# Tuning a minibinder for a Nitrospira JmjC protein

The starting design is a 64-residue minibinder that lays its first helix and third strand against a JmjC domain-containing protein from an unclassified Nitrospira. All structures and binding changes here are computed, not observed.

Target (possibly a single domain): MMDWAGSPLRELFAPVIEVAKQVTTLSDRCRHAARGPDWEVVEVWANVQRNGGTNAAHSHPGSFWAGVYYVDVGEVCPTLGKGGELQIYDPRGCLPRMLAPYLQYSMTELHDAGTSISYSPAAGQCLLFPGWLFHAVNTYRGTAPRISVAFNLDPVLQQGPLSSAHADAVGGSRR

Starting design: RRVRVRGYADSADELLELLRRAVKRAVEEADRLGDTSAEIEVIVEDESGRRSSFRLPVQENPPI

A model of the two together, with the target as the first chain:
């Protein structure tokens, strides 16, 4: 049963909030907490690209998680050459690739040196990624609109911003 | 300019489908009006007739 008294956005994003709970844990300093944080949807907006539209590289530094739900991907397709891929950048920047672009690490923990990932989304997919992850939408040359809904998740603090986040996990606020 | 879309939903899946329809409708109306941005208001009604709503901006990202 939906709880409209809380927020339609929370009900809409309930499955994503559950994933965020599953993939986030308290740090070792707070390991005595009985459970990880709850989540709040703090921003929701739709983006449309077409006819050469783009989205410049950016991150969401005010939020722990960022996400995107793909409503319609238009003509985004690897074989059509229309662009519109989600580009995800290596957080180390270009430094590993600038040193030796002809080499790659063979250890799976390090991945390729300084690469970015180009992801072709499909309608109905929802991605959740760290808010610090630098990303862009490659120029989209299709005429059919590429439509996505973006959102940010912040943790819900129990007893005030600093006391909940940094208190010993001995049962709540120290104040 | 606000595009209002009303629908019924009793689950998160139905609410998501309503959102999908609402955003597509807003883009289609923006095409007819020549607007590059809009705000949608999604009005959700459950089987008991209880209503709630939310709003989100729709942004068209221009070419460089």

The binder's helix rests against target Leu12, Tyr69, Val71 and Val149. Its strand pairs backbone to backbone with target Ala46 and Val48, then trails into a loop. This design is the first lead, and each round mutates the current lead.

## Round 1

Valine 23 to lysine with proline 63 to phenylalanine: keep or toss?

Prediction: Toss; binding worsens greatly.

Helix residue Val23 grazes target Ala46, Ile147 and Val149, while loop residue Pro63 meets target Gly52. The variant finds no reliable placement. A charge among nonpolar side chains may be costly, but either mutation could be responsible.

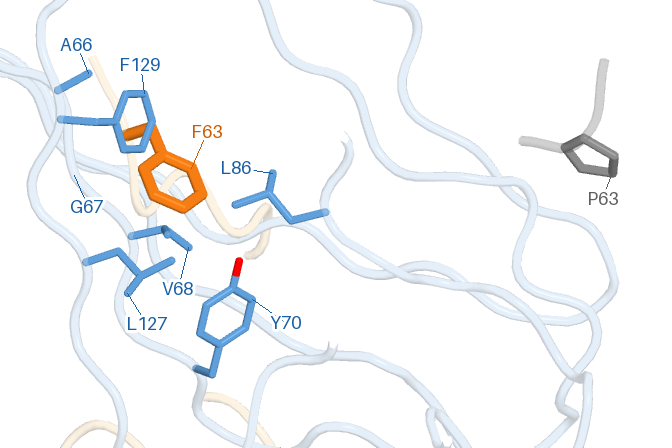
Proline 63 to phenylalanine near target Val68, Tyr70 and Phe129, with the old side chain gray, the new orange and the target blue. The close-ups each come from a single predicted structure, whose polar contacts are dashed; some don't hold up in repeat predictions, and the text doesn't count them.

## Round 2

Does valine 44 to proline with asparagine 61 to alanine give the target a stronger partner?

Prediction: No, a far weaker one.

In the lead, Val44 touches target Trp4, and Asn61 bonds to the backbone of target Val48. The variant's position is uncertain. Proline lacks a backbone NH and may disrupt the binder's second strand, though its effect is not isolated.

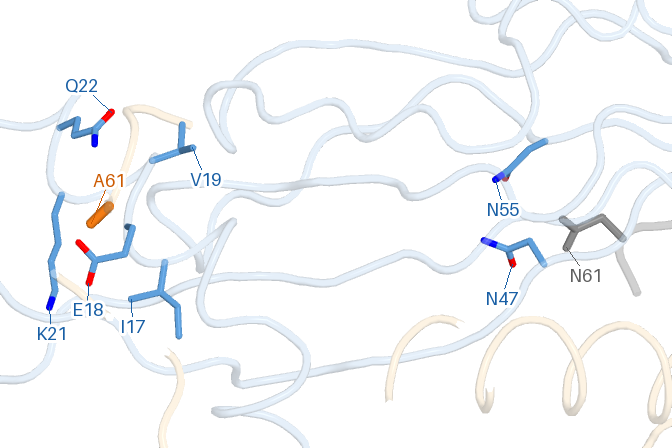
Asparagine 61 to alanine, overlaid near target Asn47 and Asn55.

## Round 3

Could leucine 56 to tyrosine tighten the binder's hold?

Prediction: No, the hold is much looser.

Leu56, on the pairing strand, lies against target Val44 and Trp45. With tyrosine, no dependable complex emerges, suggesting too little room for the ring.

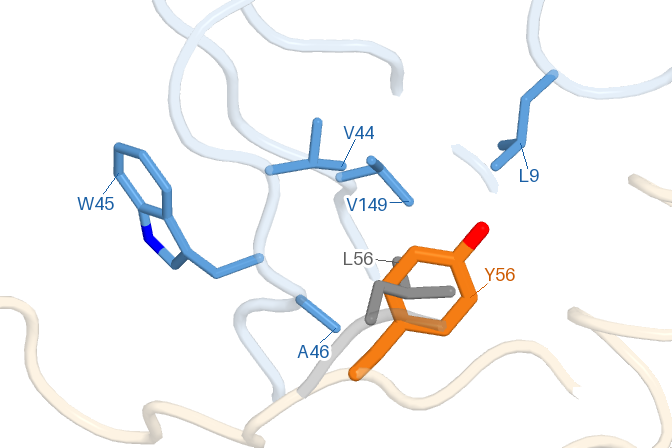
Leucine 56 to tyrosine beside target Val44, Trp45 and Ala46.

## Round 4

After leucine 16 to phenylalanine with proline 63 to tyrosine, does binding go down?

Prediction: Yes, it goes down.

On the helix, Phe16 keeps leucine's partners, target Leu12 and Tyr69. Tyr63 gives up target Gly52 and only brushes Thr54. Neither ring appears to add much, and their effects cannot be separated.

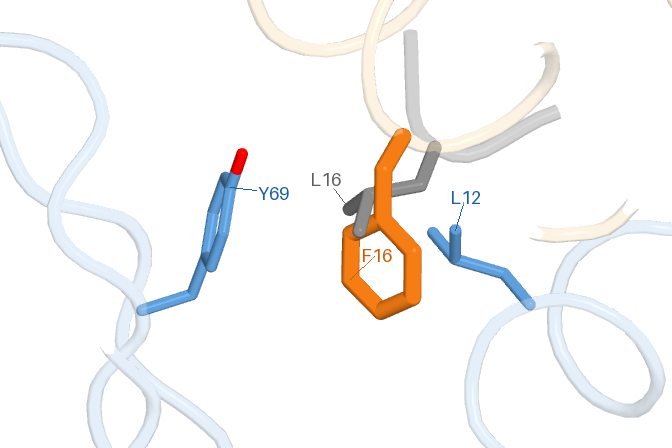
Leucine 16 to phenylalanine beside target Leu12 and Tyr69.

## Round 5

What's the verdict on glutamine 59 to asparagine?

Prediction: Neutral, with binding about unchanged.

This strand position keeps its backbone bonds to target Ala46 and Val48. The shorter amide adds a hydrogen bond to target Asn47, while helix contacts reshuffle. The starting design remains the lead.

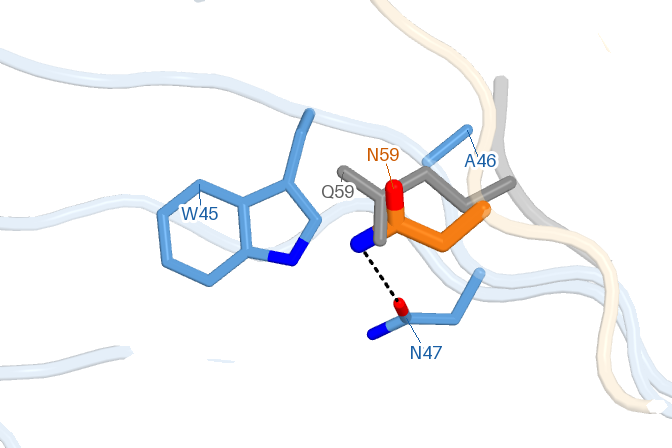
Glutamine 59 to asparagine beside target Trp45, Ala46 and Asn47.

## Round 6

Valine 58 to leucine with proline 62 to arginine: keep or toss?

Prediction: Keep; binding improves.

Valine touches target Ala46, and the longer leucine also reaches Val48. In the loop, proline only skims target Gly53 and Thr54. Arginine instead forms a salt bridge with target Glu43, lies against Trp45 and hydrogen-bonds through the backbone to Asn47. Both mutations may contribute, and both enter the current lead.

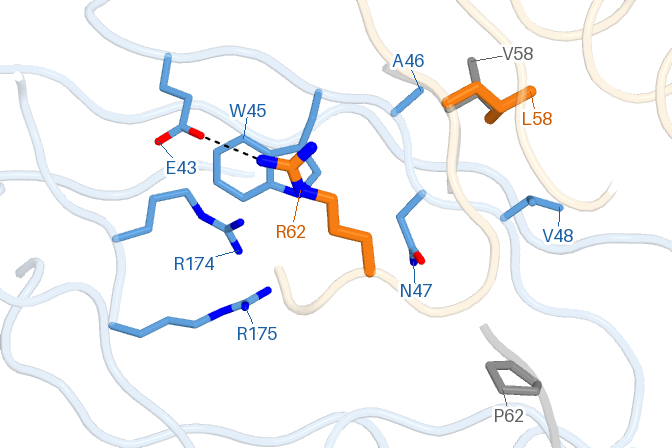
Valine 58 to leucine and proline 62 to arginine among target Glu43, Trp45, Ala46 and Val48.

## Round 7

In this new lead, does glutamine 59 to asparagine give the target a stronger partner?

Prediction: No, a much weaker one.

The backbone bonds to target Ala46 and Val48 persist, but round 5's bond to Asn47 does not appear. The contacts hardly explain so large a drop. A mutation tolerated in one design can be costly in another.

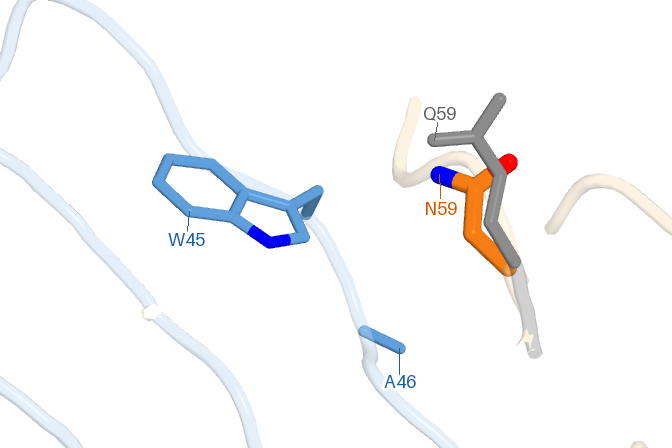
Glutamine 59 to asparagine beside target Trp45 and Ala46.

## Round 8

Could glutamate 60 to glutamine with arginine 62 to tyrosine tighten the hold?

Prediction: No, it loosens considerably.

At the strand's end, Gln60 replaces a salt bridge to target Arg50 with a hydrogen bond. Tyr62 retains none of arginine's contacts. Losing both charge pairs plausibly explains the decline.

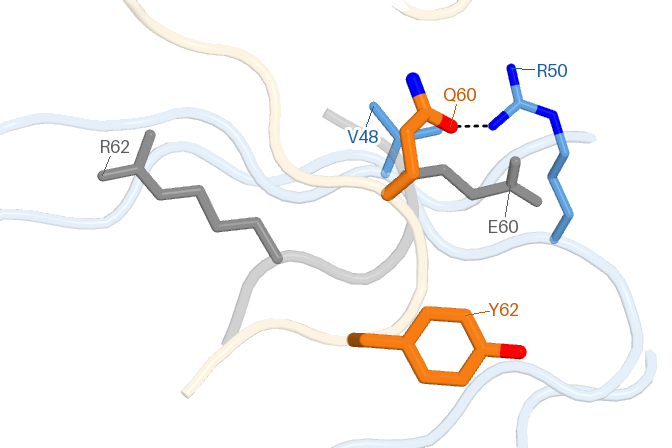
Glutamate 60 to glutamine and arginine 62 to tyrosine, with target Val48 and Arg50.

## Round 9

After arginine 62 to proline, does binding fall?

Prediction: Yes, it falls steeply.

Proline touches target Asn47 and Gln49 but abandons Glu43 and Trp45, and neighbouring binder Asn61 loses hydrogen bonds. This lone reversal shows that arginine matters in the current lead, probably by anchoring the loop.

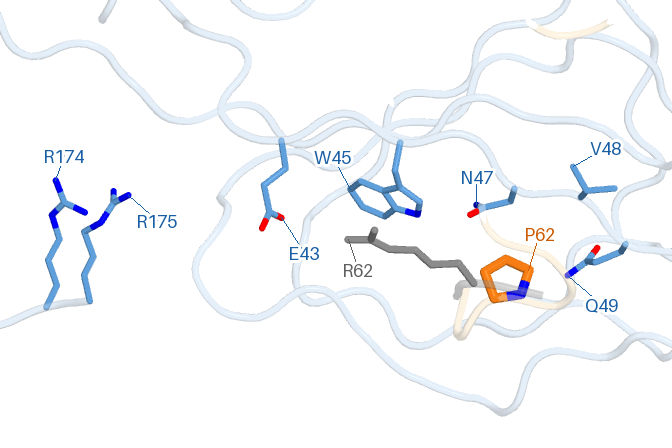
Arginine 62 to proline near target Glu43, Trp45, Asn47 and Gln49.

## Round 10

What's the verdict on valine 23 to phenylalanine?

Prediction: Unfavourable, with much weaker binding.

Where valine makes only glancing contact, the ring presses against target Val71, Ile147 and Val149. However, binder Leu15 and Val44 both lose target Trp4. The added bulk may push the helix out of its seat.

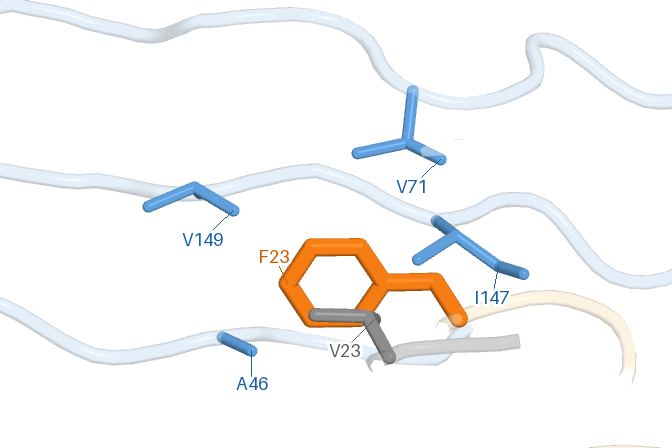
Valine 23 to phenylalanine among target Ala46, Val71, Ile147 and Val149.

## Round 11

Leucine 58 to asparagine: keep or toss?

Prediction: Toss; binding is far worse.

Leucine covers target Ala46 and Val48, whereas asparagine finds no lasting partner and the binder shifts. A polar amide seems poorly suited to this nonpolar patch.

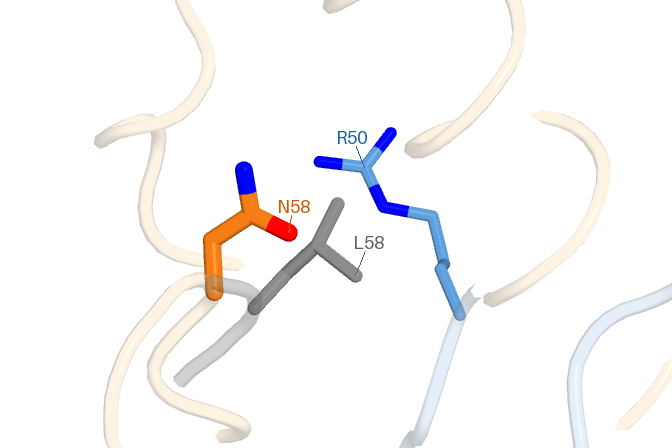
Leucine 58 to asparagine, with target Arg50.

## Round 12

Does leucine 56 to alanine give the target a stronger partner?

Prediction: Yes, a stronger one.

Leucine now touches target Val44, Trp45 and Ala46, and alanine keeps only Val44. Yet the helix gains: binder Leu15 meets target Glu11, Leu19 meets Val149, and Val23 meets Ala46. A smaller side chain probably lets the binder settle, consistent with tyrosine's result in round 3. Ala56 joins the current lead.

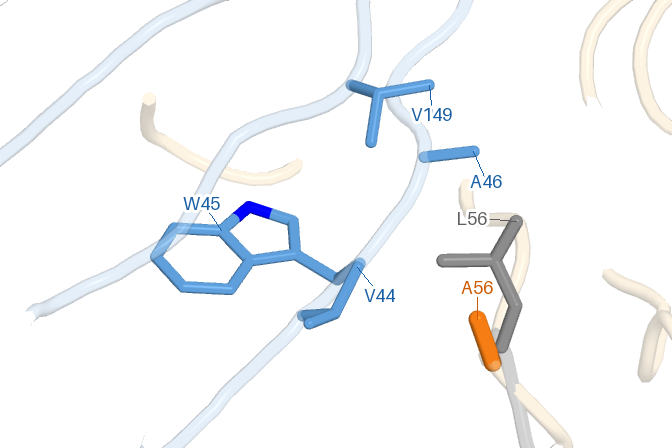
Leucine 56 to alanine near target Val44, Trp45, Ala46 and Val149.

## Round 13

Could glutamate 60 to serine with arginine 62 to lysine tighten the hold?

Prediction: No, the hold is far looser.

Ser60 stays against target Val48 and adds a bond to its backbone. Lys62 preserves the contacts with target Glu43 and Trp45. These local changes do not explain the loss, though elsewhere the binder releases contacts with target Pro8, Ala46 and Val71.

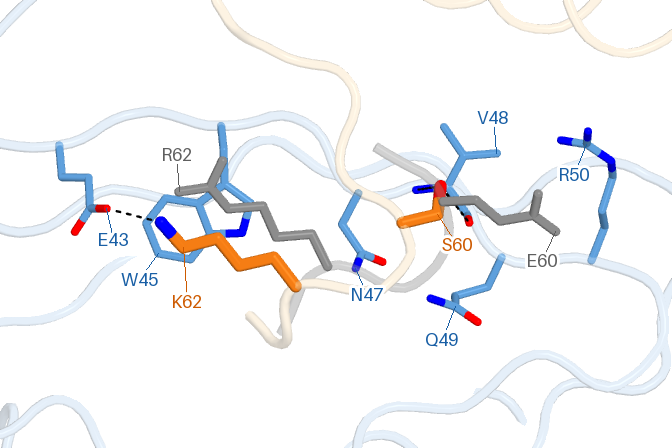
Glutamate 60 to serine and arginine 62 to lysine near target Glu43, Trp45 and Val48.

## Round 14

After alanine 12 to serine, does binding drop?

Prediction: Yes, it drops sharply.

Ala12, early in the helix, nestles against target Pro15. Serine loses that contact, and binder Val23 leaves target Ala46. Its hydroxyl may be unwelcome beside the nonpolar proline ring.

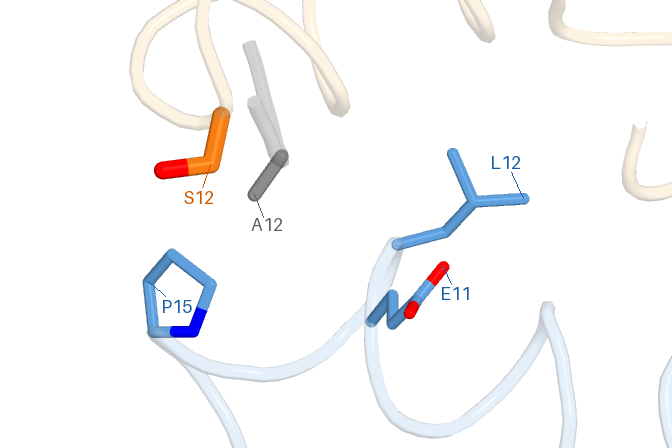
Alanine 12 to serine near target Glu11, Leu12 and Pro15.

## Round 15

What's the verdict on leucine 58 to valine with arginine 62 to proline?

Prediction: Unfavourable; binding weakens greatly.

Val58 scarcely reaches target Ala46 and Val48, Pro62 forfeits Glu43 and Trp45, and the binder moves. With round 6 undone, Ala56 alone appears unable to sustain the improved fit.

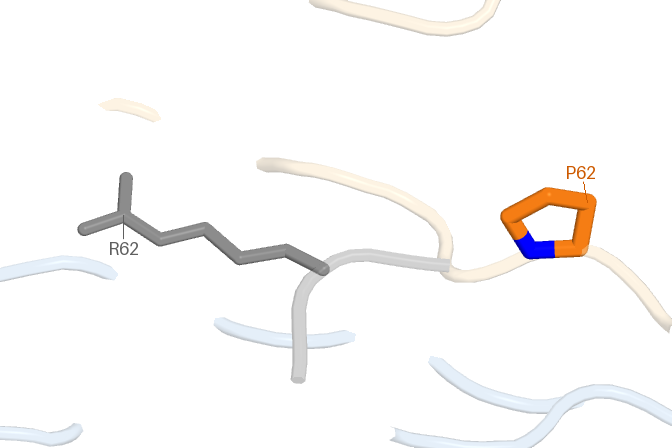
Arginine 62 to proline, with no target residue close enough to draw.

## Round 16

Arginine 50 to lysine with proline 63 to tryptophan: keep or toss?

Prediction: Toss; binding suffers badly.

The binder's Arg50, on its third strand, leans on target Trp4, a contact lysine loses. Pro63 touches target His58 and bonds through the backbone to Trp45, while tryptophan merely skims target Asn55 and Ala56. The binder shifts, and either mutation could be the cause.

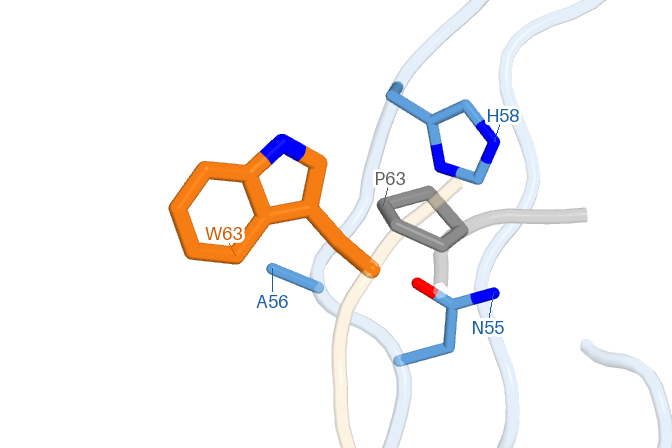
Proline 63 to tryptophan near target Asn55, Ala56 and His58.

## The final design

The best design combines leucine 56 to alanine, valine 58 to leucine and proline 62 to arginine. It is predicted to bind far better than the start, with a confidently modelled interface.

Final sequence: RRVRVRGYADSADELLELLRRAVKRAVEEADRLGDTSAEIEVIVEDESGRRSSFRAPLQENRPI

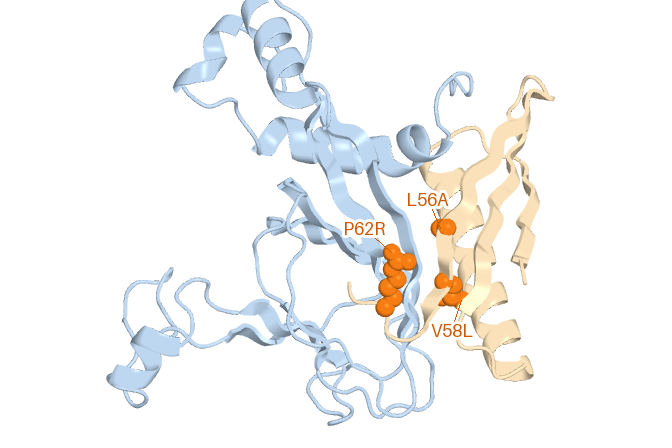
The final complex, with the target pale blue, the binder pale orange and the mutated side chains as orange spheres.

## What this target wants

The predictions favor a strand paired with target Ala46 and Val48 through binder positions 57 to 61, with glutamine kept at 59. They favor a small side chain at 56, nonpolar leucine at 58, and arginine at 62 reaching target Glu43 and Trp45. The loop beyond adds contacts through Pro63 and Ile64.

On the helix, they favor compact, nonpolar Ala12 and Val23. Leu15, Leu16, Leu19 and Val27 cover the target's nonpolar surface, and Asp31 pairs with target Arg50, although most of these go untested.

They disfavor aromatic bulk at 23 or 56, polar replacements at 12 or 58, and proline at 62. Variants that replace Glu60 or put an aromatic residue at 63 also fare worse, but always alongside another mutation.